Side-chain changes in a minibinder against a polyketide cyclase

A binder approaching a face built largely of β-strands has a problem of chemical matching to solve. On the polyketide cyclase of Nitrosopumilus cobalaminigenes, the site mixes aliphatic and aromatic side chains with amides and charged groups, and covering nonpolar surface risks taking water away from its polar neighbours. The structures and binding effects described here all come from computation, and none is a laboratory measurement.

The target sequence, possibly a single domain of the protein: MKSFYLCRHSMLDRNDLFEISTNVDNFHNVMPNYFKSMDVIEDNTSEKIVLEKISFLGKTLDVKTKHIVLPPNLHGVFILSGPLSGTSFIENYESDDMGTKIIIQVSLQINGFLKFVPLIEKLISKKMNNVMNEFIISAESFSQRHLFYKS

The starting minibinder, of 79 residues: MGTLTEEEGIAVLRAAREVARISDEVEDREERVRRVKALFRRLKPSERQSLYNFLKYLAEIFKLPRAIGDLTEADIWED

Modelled complex:
């Protein structure tokens, strides 16, 4: 139904930021408040099916997702189950003089009784923006610790 | 309700990769236009709209990819 964009900047090199974002097995350590666990149940050459436990609207939801990683800069995430089933994220990572810009095209699908919640799309959009803010902070913090031990 | 199915979203993602490749690797402007035009014509209308919107947003923000700036509306929507 609704498409919108998330846009953020990071000081990190594109390859470093892309690796942090697409390393599914480690992502719960990067974003522990929002991604409680991520369990890869199918792993093909460019596709992973992941069982995720995520924090959403004060609750933990079990969500199945498909991740498609197209190095060096494209990551697609497709929600396969739950109240947001059919929602997709198409993520583009581009280098610039100051680091990396991230653009995500969000195609939001809301199912079931959640369709009747007033302002649910605005609430979800606000939550996604907060998650992106925390992601940038966490990724930069994670990378700085790594740089001190780079060999 | 949804604007794209899973299969449509994947097609858009892979098409975005191909546009970037054409933009980086093909130096001749007319050949870039030809290849991107052909790529768009292989997509369903919903996929074309999603890809077009995404690339226009990228072009406006980053002036990338140059291949999308070479196209007209007719190049994208006419069969």
């Amino acid at each position: 139904m609704k498409s919108f964009y998330l846009c953020r900047h990071s000081m990190l090199d594109r390859n470093d930021l892309f690796e942090i974002s697409t390393n599914v097995d480690n992502f719960h350590n990067v974003m522990p408040n929002y991604f409680k666990s991520m369990d890869v149940i199918e792993d093909n050459t460019s596709e992973k099916i992941v069982l995720e436990k995520i924090s959403f609207l004060g609750k933990t939801l079990d969500v199945k997702t498909k991740h498609i990683v197209l190095p060096p800069n494209l990551h697609g995430v497709f929600i396969l189950s739950g109240p947001l089933s059919g929602t997709s994220f198409i993520e583009n990572y581009e280098s610039d003089d100051m680091g990396t810009k991230i653009i995500i095209q969000v195609s939001l699908q809301i199912n079931g009784f959640l369709k009747f919640v007033p302002l649910i799309e605005k609430l979800i959009s606000k939550k996604m923006n907060n998650v992106m803010n925390e992601f940038i902070i966490s990724a930069e913090s994670f990378s700085q610790r790594h740089l001190f031990y780079k060999s | 309700m949804g604007t794209l199915t899973e299969e449509e979203g994947i097609a858009v993602l892979r098409a975005a990769r191909e546009v970037a490749r054409i933009s980086d690797e093909v130096e001749d402007r007319e050949e870039r236009v030809r290849r991107v035009k052909a790529l768009f014509r292989r997509l369903k209308p919903s996929e074309r709209q999603s890809l077009y919107n995404f690339l226009k947003y990228l072009a406006e923000i980053f002036k990338l990819p140059r291949a999308i700036g070479d196209l007209t509306e007719a190049d994208i929507w006419e069969d």

The starting model presents helices 1 and 3 of the binder to the target. Helix 1 lies over target I68, L70, L74, F78 and I90, while helix 3 crosses target Y5, N92, I103 and Q105. Each trial alters the best design so far, called the parent, and is compared with it.

1. On this prediction, I10E would weaken binding. In the parent, I10 of helix 1 rests against target I68 and F78, whereas the variant cannot be placed reliably on the target. A carboxylate is probably a poor partner for these nonpolar groups, which cannot replace its hydrogen bonds to water. The parent is retained.

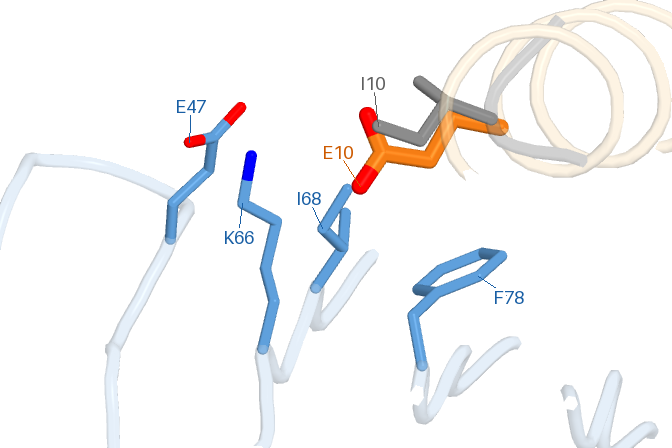
I10E near target K66, I68 and F78, with the variant laid onto the parent's pose and, as in all close-ups, the old side chain gray, the new one orange and target residues blue. Throughout, dashed lines are the polar contacts of just the one model drawn; only those that persist from model to model count as bonds in the text.

2. Given G2S, I10L, L13A and R14E together, predicted binding drops, and no dependable complex emerges. All four lie in helix 1, where G2 and R14 have little or no contact with the target. L13, however, lies against target I68, L70, L74 and G76, and alanine would remove much of that coverage. The effects cannot be separated, and the parent stays.

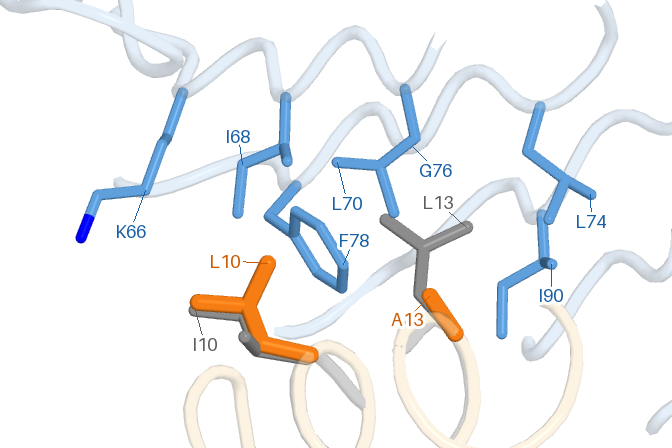
L13A and I10L, overlaid on the parent's pose, near target I68, L70, L74 and F78.

3. The binder carrying I10L alone underperforms the parent in modelled binding, and its position on the target is uncertain. Leucine matches isoleucine in size and hydrophobicity but branches one carbon farther from the backbone. Taken with I10E, this suggests that target I68 and F78 select for isoleucine's shape as well as its nonpolar character.

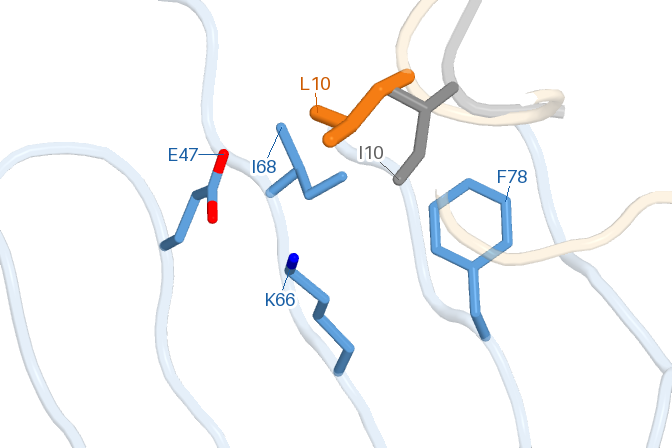
I10L near target E47, K66, I68 and F78.

4. Compared with the parent, the binder carrying I10L, L13G, N53R and F54L shows a loss of predicted affinity and has no well-defined binding mode. Glycine removes the side chain at 13 and tends to destabilize helices. In helix 3, N53 only grazes the target, but F54L takes away a ring that meets target I90, N92 and Q105. Since I10L is unfavorable alone, the others' contributions remain unknown.

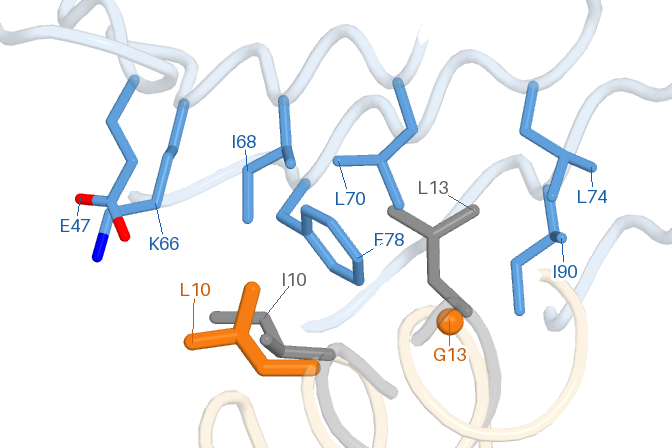
L13G and I10L, overlaid on the parent's pose, near target I68, L70, F78 and I90.

5. The calculations indicate that G2S, E6K, G9A and F62A together disfavor complex formation, leaving the geometry unresolved. Binder E6 forms a salt bridge with target K66, so lysine would bring like charges together. G9A adds a methyl group near target F78 and I90, and F62A removes a ring from target K101 and I103. Any of these might contribute, and the starting design remains the parent.

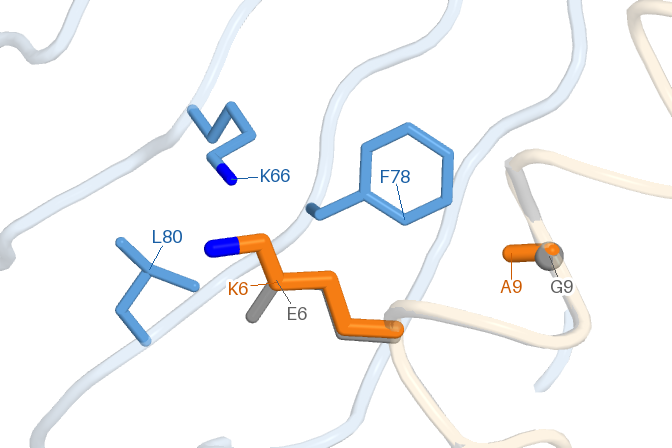
E6K and G9A, overlaid on the parent's pose, near target K66, F78 and L80.

6. By this prediction, I76V would strengthen binding. Position 76 lies in helix 4 of the binder, and neither isoleucine nor the smaller valine has a persistent contact with the target. The interface contacts therefore do not explain the gain. I76V is carried forward.

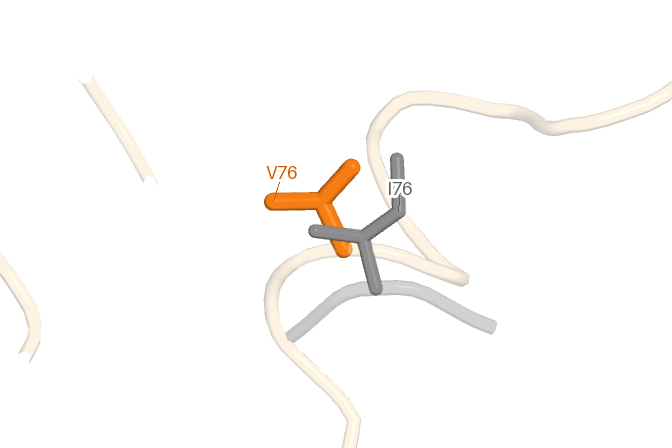
I76V, with no target residue close enough to be drawn.

7. With A20Q, predicted binding rises. Alanine at this helix 1 position does not engage the target, whereas glutamine hydrogen-bonds to target N73 and N92. An amide can both donate and accept hydrogen bonds, which plausibly suits these asparagines. Although binder L13 loses a contact with target F78, the variant becomes the parent.

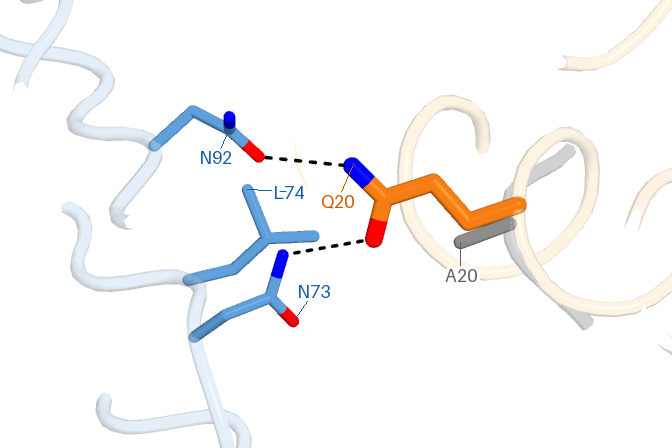
A20Q near target N73, L74 and N92.

8. The binder carrying L13F falls far short of the parent in computed binding. Phenylalanine keeps leucine's contacts with target I68, L70, L74 and G76 and extends to H75, F78 and I90, while binder E6 loses its packing against target K66. More contact need not mean a better fit, and the rigid ring may be too bulky for helix 1 to sit properly. The change is discarded.

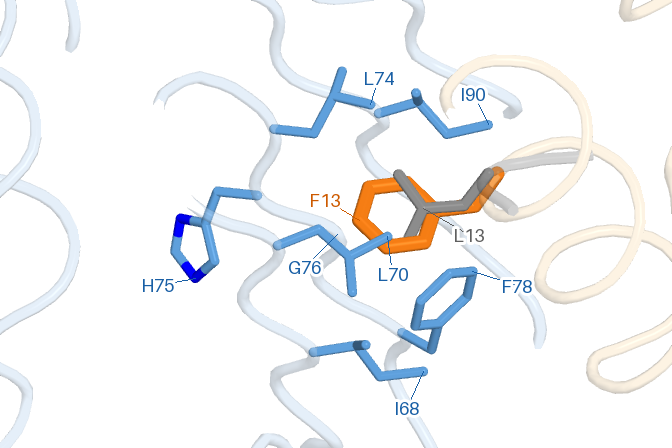
L13F among target I68, L70, L74, H75, G76, F78 and I90.

9. Relative to the parent, T3F gives essentially no change in predicted affinity. Near the start of helix 1, the threonine now hydrogen-bonds to target Q109, and phenylalanine rests against that residue instead. Either the two interactions are of similar value or this peripheral position matters little. T3 is kept.

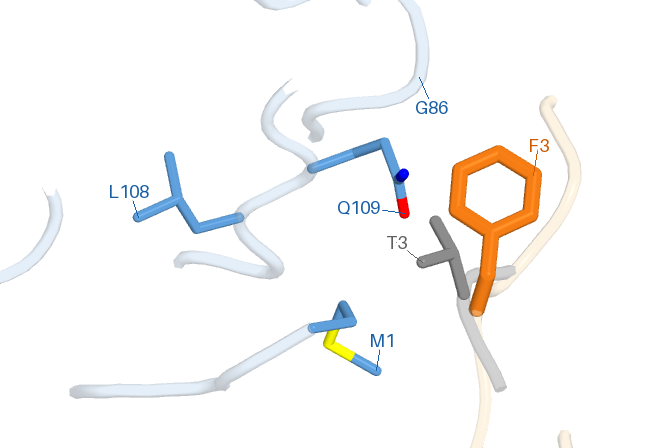
T3F near target M1, G86, L108 and Q109.

10. In the calculations, Q20W, F54Q, Y57W and L64E together strongly disfavor the complex, and no trustworthy placement is found. Q20W gives up the amide paired with target N73 and N92, and F54Q puts a polar group against target I90. Y57W enlarges the ring beside target Y5 and I103, while L64E brings a loop carboxylate near target E94. No single cause is isolated, and none of the changes is kept.

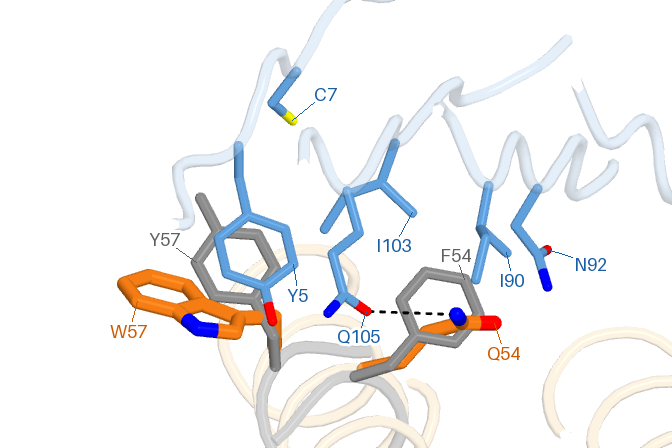
F54Q and Y57W near target Y5, I90, I103 and Q105.

11. As predicted here, E6D, F62W, L64P and R66I would make binding much weaker. Aspartate preserves the salt bridge to target K66, and tryptophan adds target N92 and E94 to the K101 and I103 contacts of F62. Neither new loop residue, P64 or I66, engages the target steadily. Crowding by the indole or a reshaped binder loop could be responsible, but the contacts do not decide the matter. The parent stands.

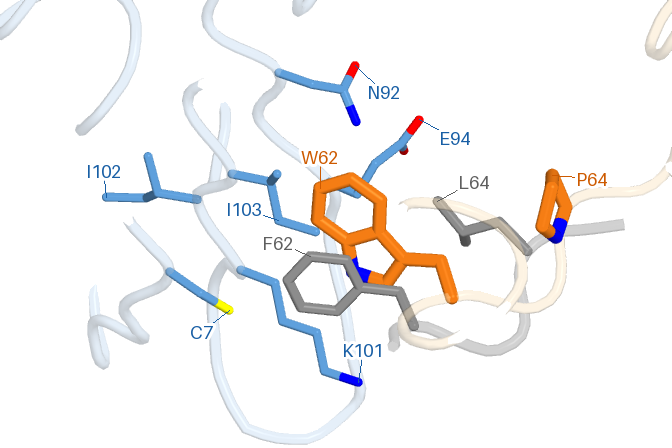
F62W and L64P near target N92, E94, K101 and I103.

12. Given T3Q, L13F, F54L and L64F, modelled binding drops sharply and the binder's placement becomes unreliable. L13F already causes a large predicted loss alone and may suffice here. The variant also gives up the F54 ring beside target I90 and Q105, but neither this nor the peripheral changes at 3 and 64 can be judged separately. The set is discarded.

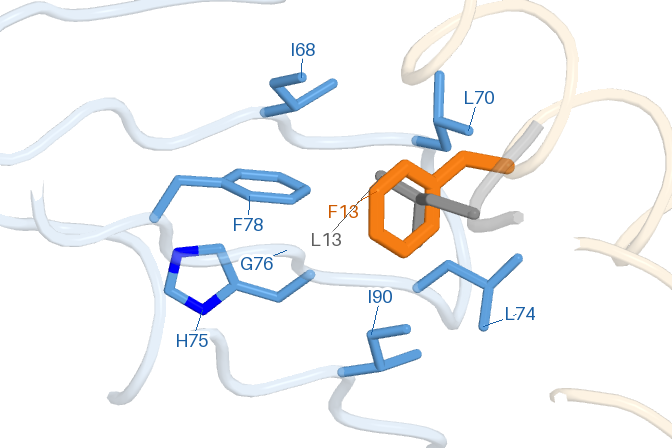
L13F near target I68, L70, L74, F78 and I90.

13. The binder carrying L13M, R17W, Y57W and R66N is predicted to bind far less well than the parent. Methionine spreads to target H75, F78 and I90, as phenylalanine does. In helix 1, W17 keeps the hydrogen bond to the target P71 backbone but loses arginine's bonds to the L70 backbone and N73, an indole having fewer donors than a guanidinium. W57 exchanges target I103 for C7, and N66 stays clear of the target. Lost hydrogen bonds and altered packing may both matter, and the parent remains.

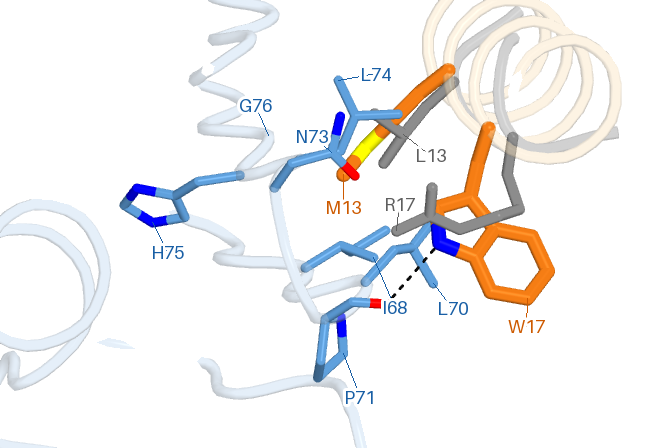
L13M and R17W near target I68, L70, P71, N73 and L74.

14. Against the parent, L13A alone shows a large loss of computed affinity, with no credible bound arrangement. A methyl group presumably cannot cover target I68, L70, L74 and G76 as leucine does. Since phenylalanine is also strongly disfavored, the position appears to need a nonpolar side chain of intermediate size, and L13 is kept.

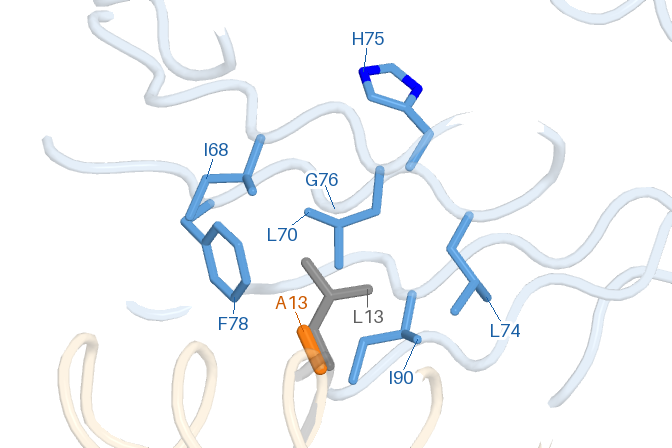
L13A, overlaid on the parent's pose, near target I68, L70, L74 and G76.

15. The calculations indicate that F62L favors complex formation. In helix 3, leucine retains the contacts with target K101 and I103 and adds E94, although binder S50 loses its backbone hydrogen bond to target Q105. A compact aliphatic group may fit among these side chains better than a ring, consistent with the tryptophan and alanine variants, though neither is tested alone. F62L joins the parent.

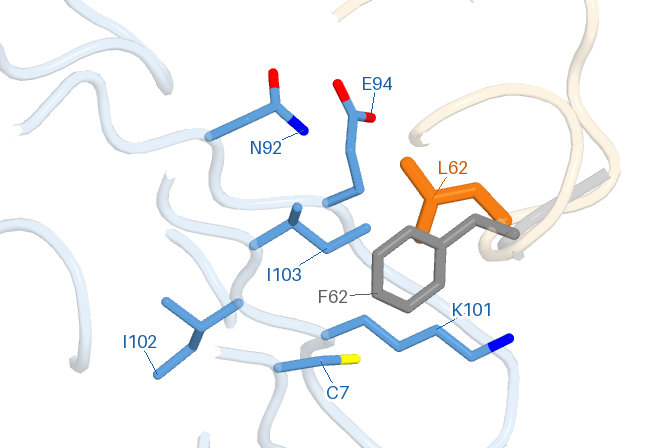
F62L near target E94, K101 and I103.

16. On this prediction, L4S, E6D, A16M and L58R together would tighten binding. In helix 1, S4 gives up a marginal contact, D6 keeps the salt bridge to target K66, and M16 rests against target L74, which alanine scarcely reaches. In helix 3, R58 preserves leucine's contact with target I103, hydrogen-bonds to N92 and forms a salt bridge with E94. It seems to take over these polar partners, since binder Q20 loses its bond to N92 and binder R66 its bridge to E94. Binder L13 regains target F78, and the S50 backbone bond returns. Arginine's nonpolar stem and charged tip suit this mixed surface, but the credit belongs to the set, and all four are carried forward.

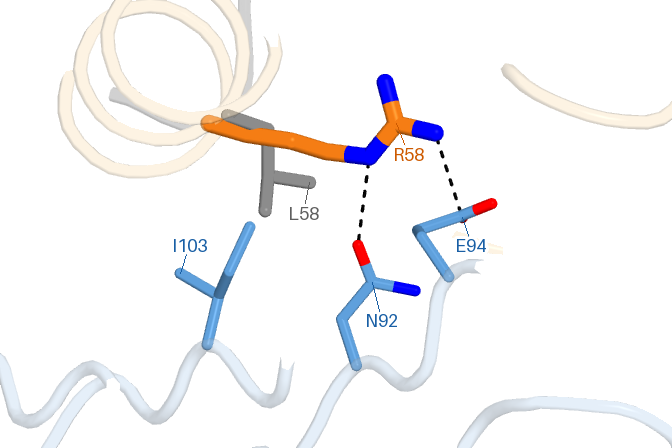
L58R near target N92, E94 and I103.

17. With G9V, L13A, M16L and F54L, predicted binding drops steeply, and the complex is poorly defined. L13A, very unfavorable in an earlier parent, again withdraws nonpolar bulk. Valine may crowd target F78 and I90, M16L shortens the reach toward target L74, and F54L removes the ring from target Y5, I90, I103 and Q105. Their separate effects are unknown, and the parent is unchanged.

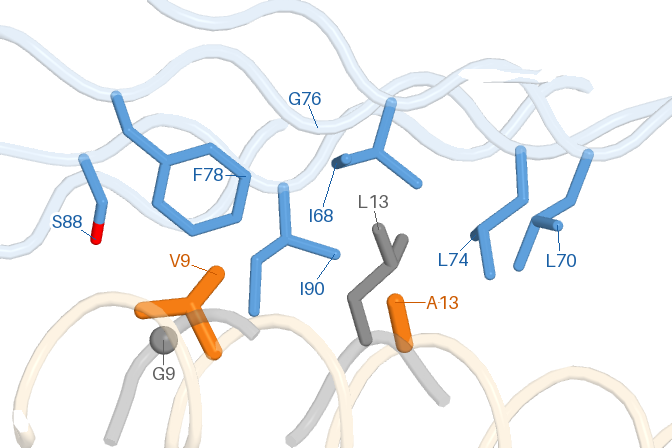
L13A and G9V near target I68, L70, F78 and I90.

18. The binder carrying D6S, L13S, F54S and I61W greatly underperforms the parent in computed binding and cannot be positioned with confidence. The serines remove the charge paired with target K66 and replace two large nonpolar groups with small polar ones. Tryptophan adds bulk where I61 of helix 3 meets target C7 and I103. Loss of hydrophobic coverage is a likely contributor, and the set is discarded.

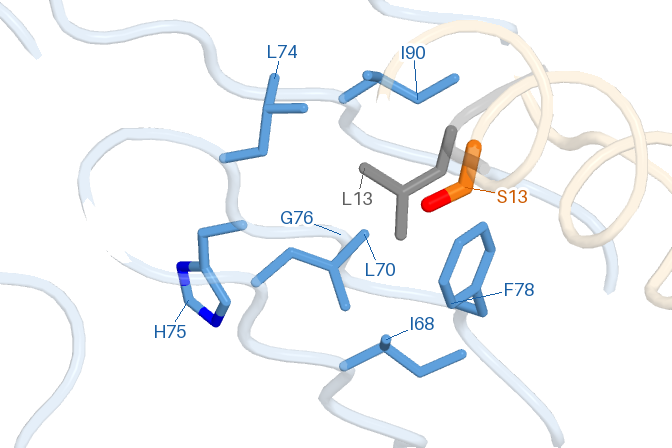
L13S, overlaid on the parent's pose, near target I68, L70, F78 and I90.

The best design overall is that of trial 16, which differs from the start by L4S, E6D, A16M, A20Q, L58R, F62L and I76V. It is predicted to bind far better than the starting binder, and its interface is modelled with confidence.

The final sequence: MGTSTDEEGIAVLRAMREVQRISDEVEDREERVRRVKALFRRLKPSERQSLYNFLKYRAEILKLPRAIGDLTEADVWED

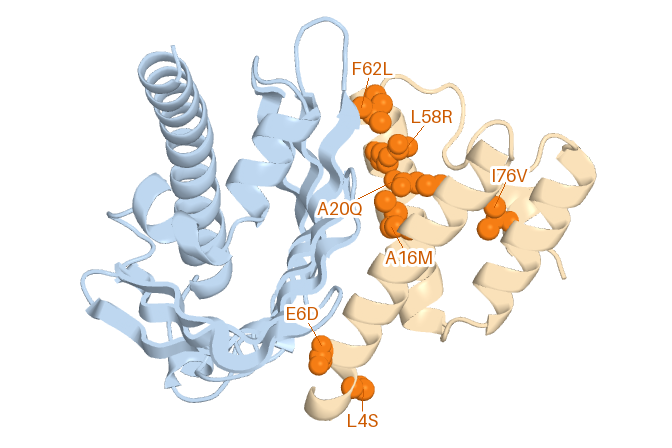
The whole final complex, with the target pale blue, the binder pale orange and the side chains that differ from the start as orange spheres.

For this target, the predictions favor closely fitted aliphatic side chains on helix 1, namely isoleucine at binder position 10 and leucine at 13, against target I68, L70, F78 and I90. Binder V12 and M16 extend this cover, flanked by an acid at 6 for target K66 and by R17 for target N73 and the nearby backbone. Glutamine at 20 and valine at 76 are each favored, although neither is among the principal contacts of the final model, and position 3 appears tolerant.

On helix 3, the predictions favor leucine over phenylalanine at 62. The best design also places arginine at 58 against target N92 and E94, S50 against target Q105, and F54, Y57 and I61 over the surface around target Y5 and I103, though none of these is tested alone. The clearest things to avoid are glutamate or leucine at 10 and either alanine or an aromatic ring at 13. Replacing F54, reversing the charge at 6 and introducing tryptophan are also suspect, but only on the evidence of combined changes.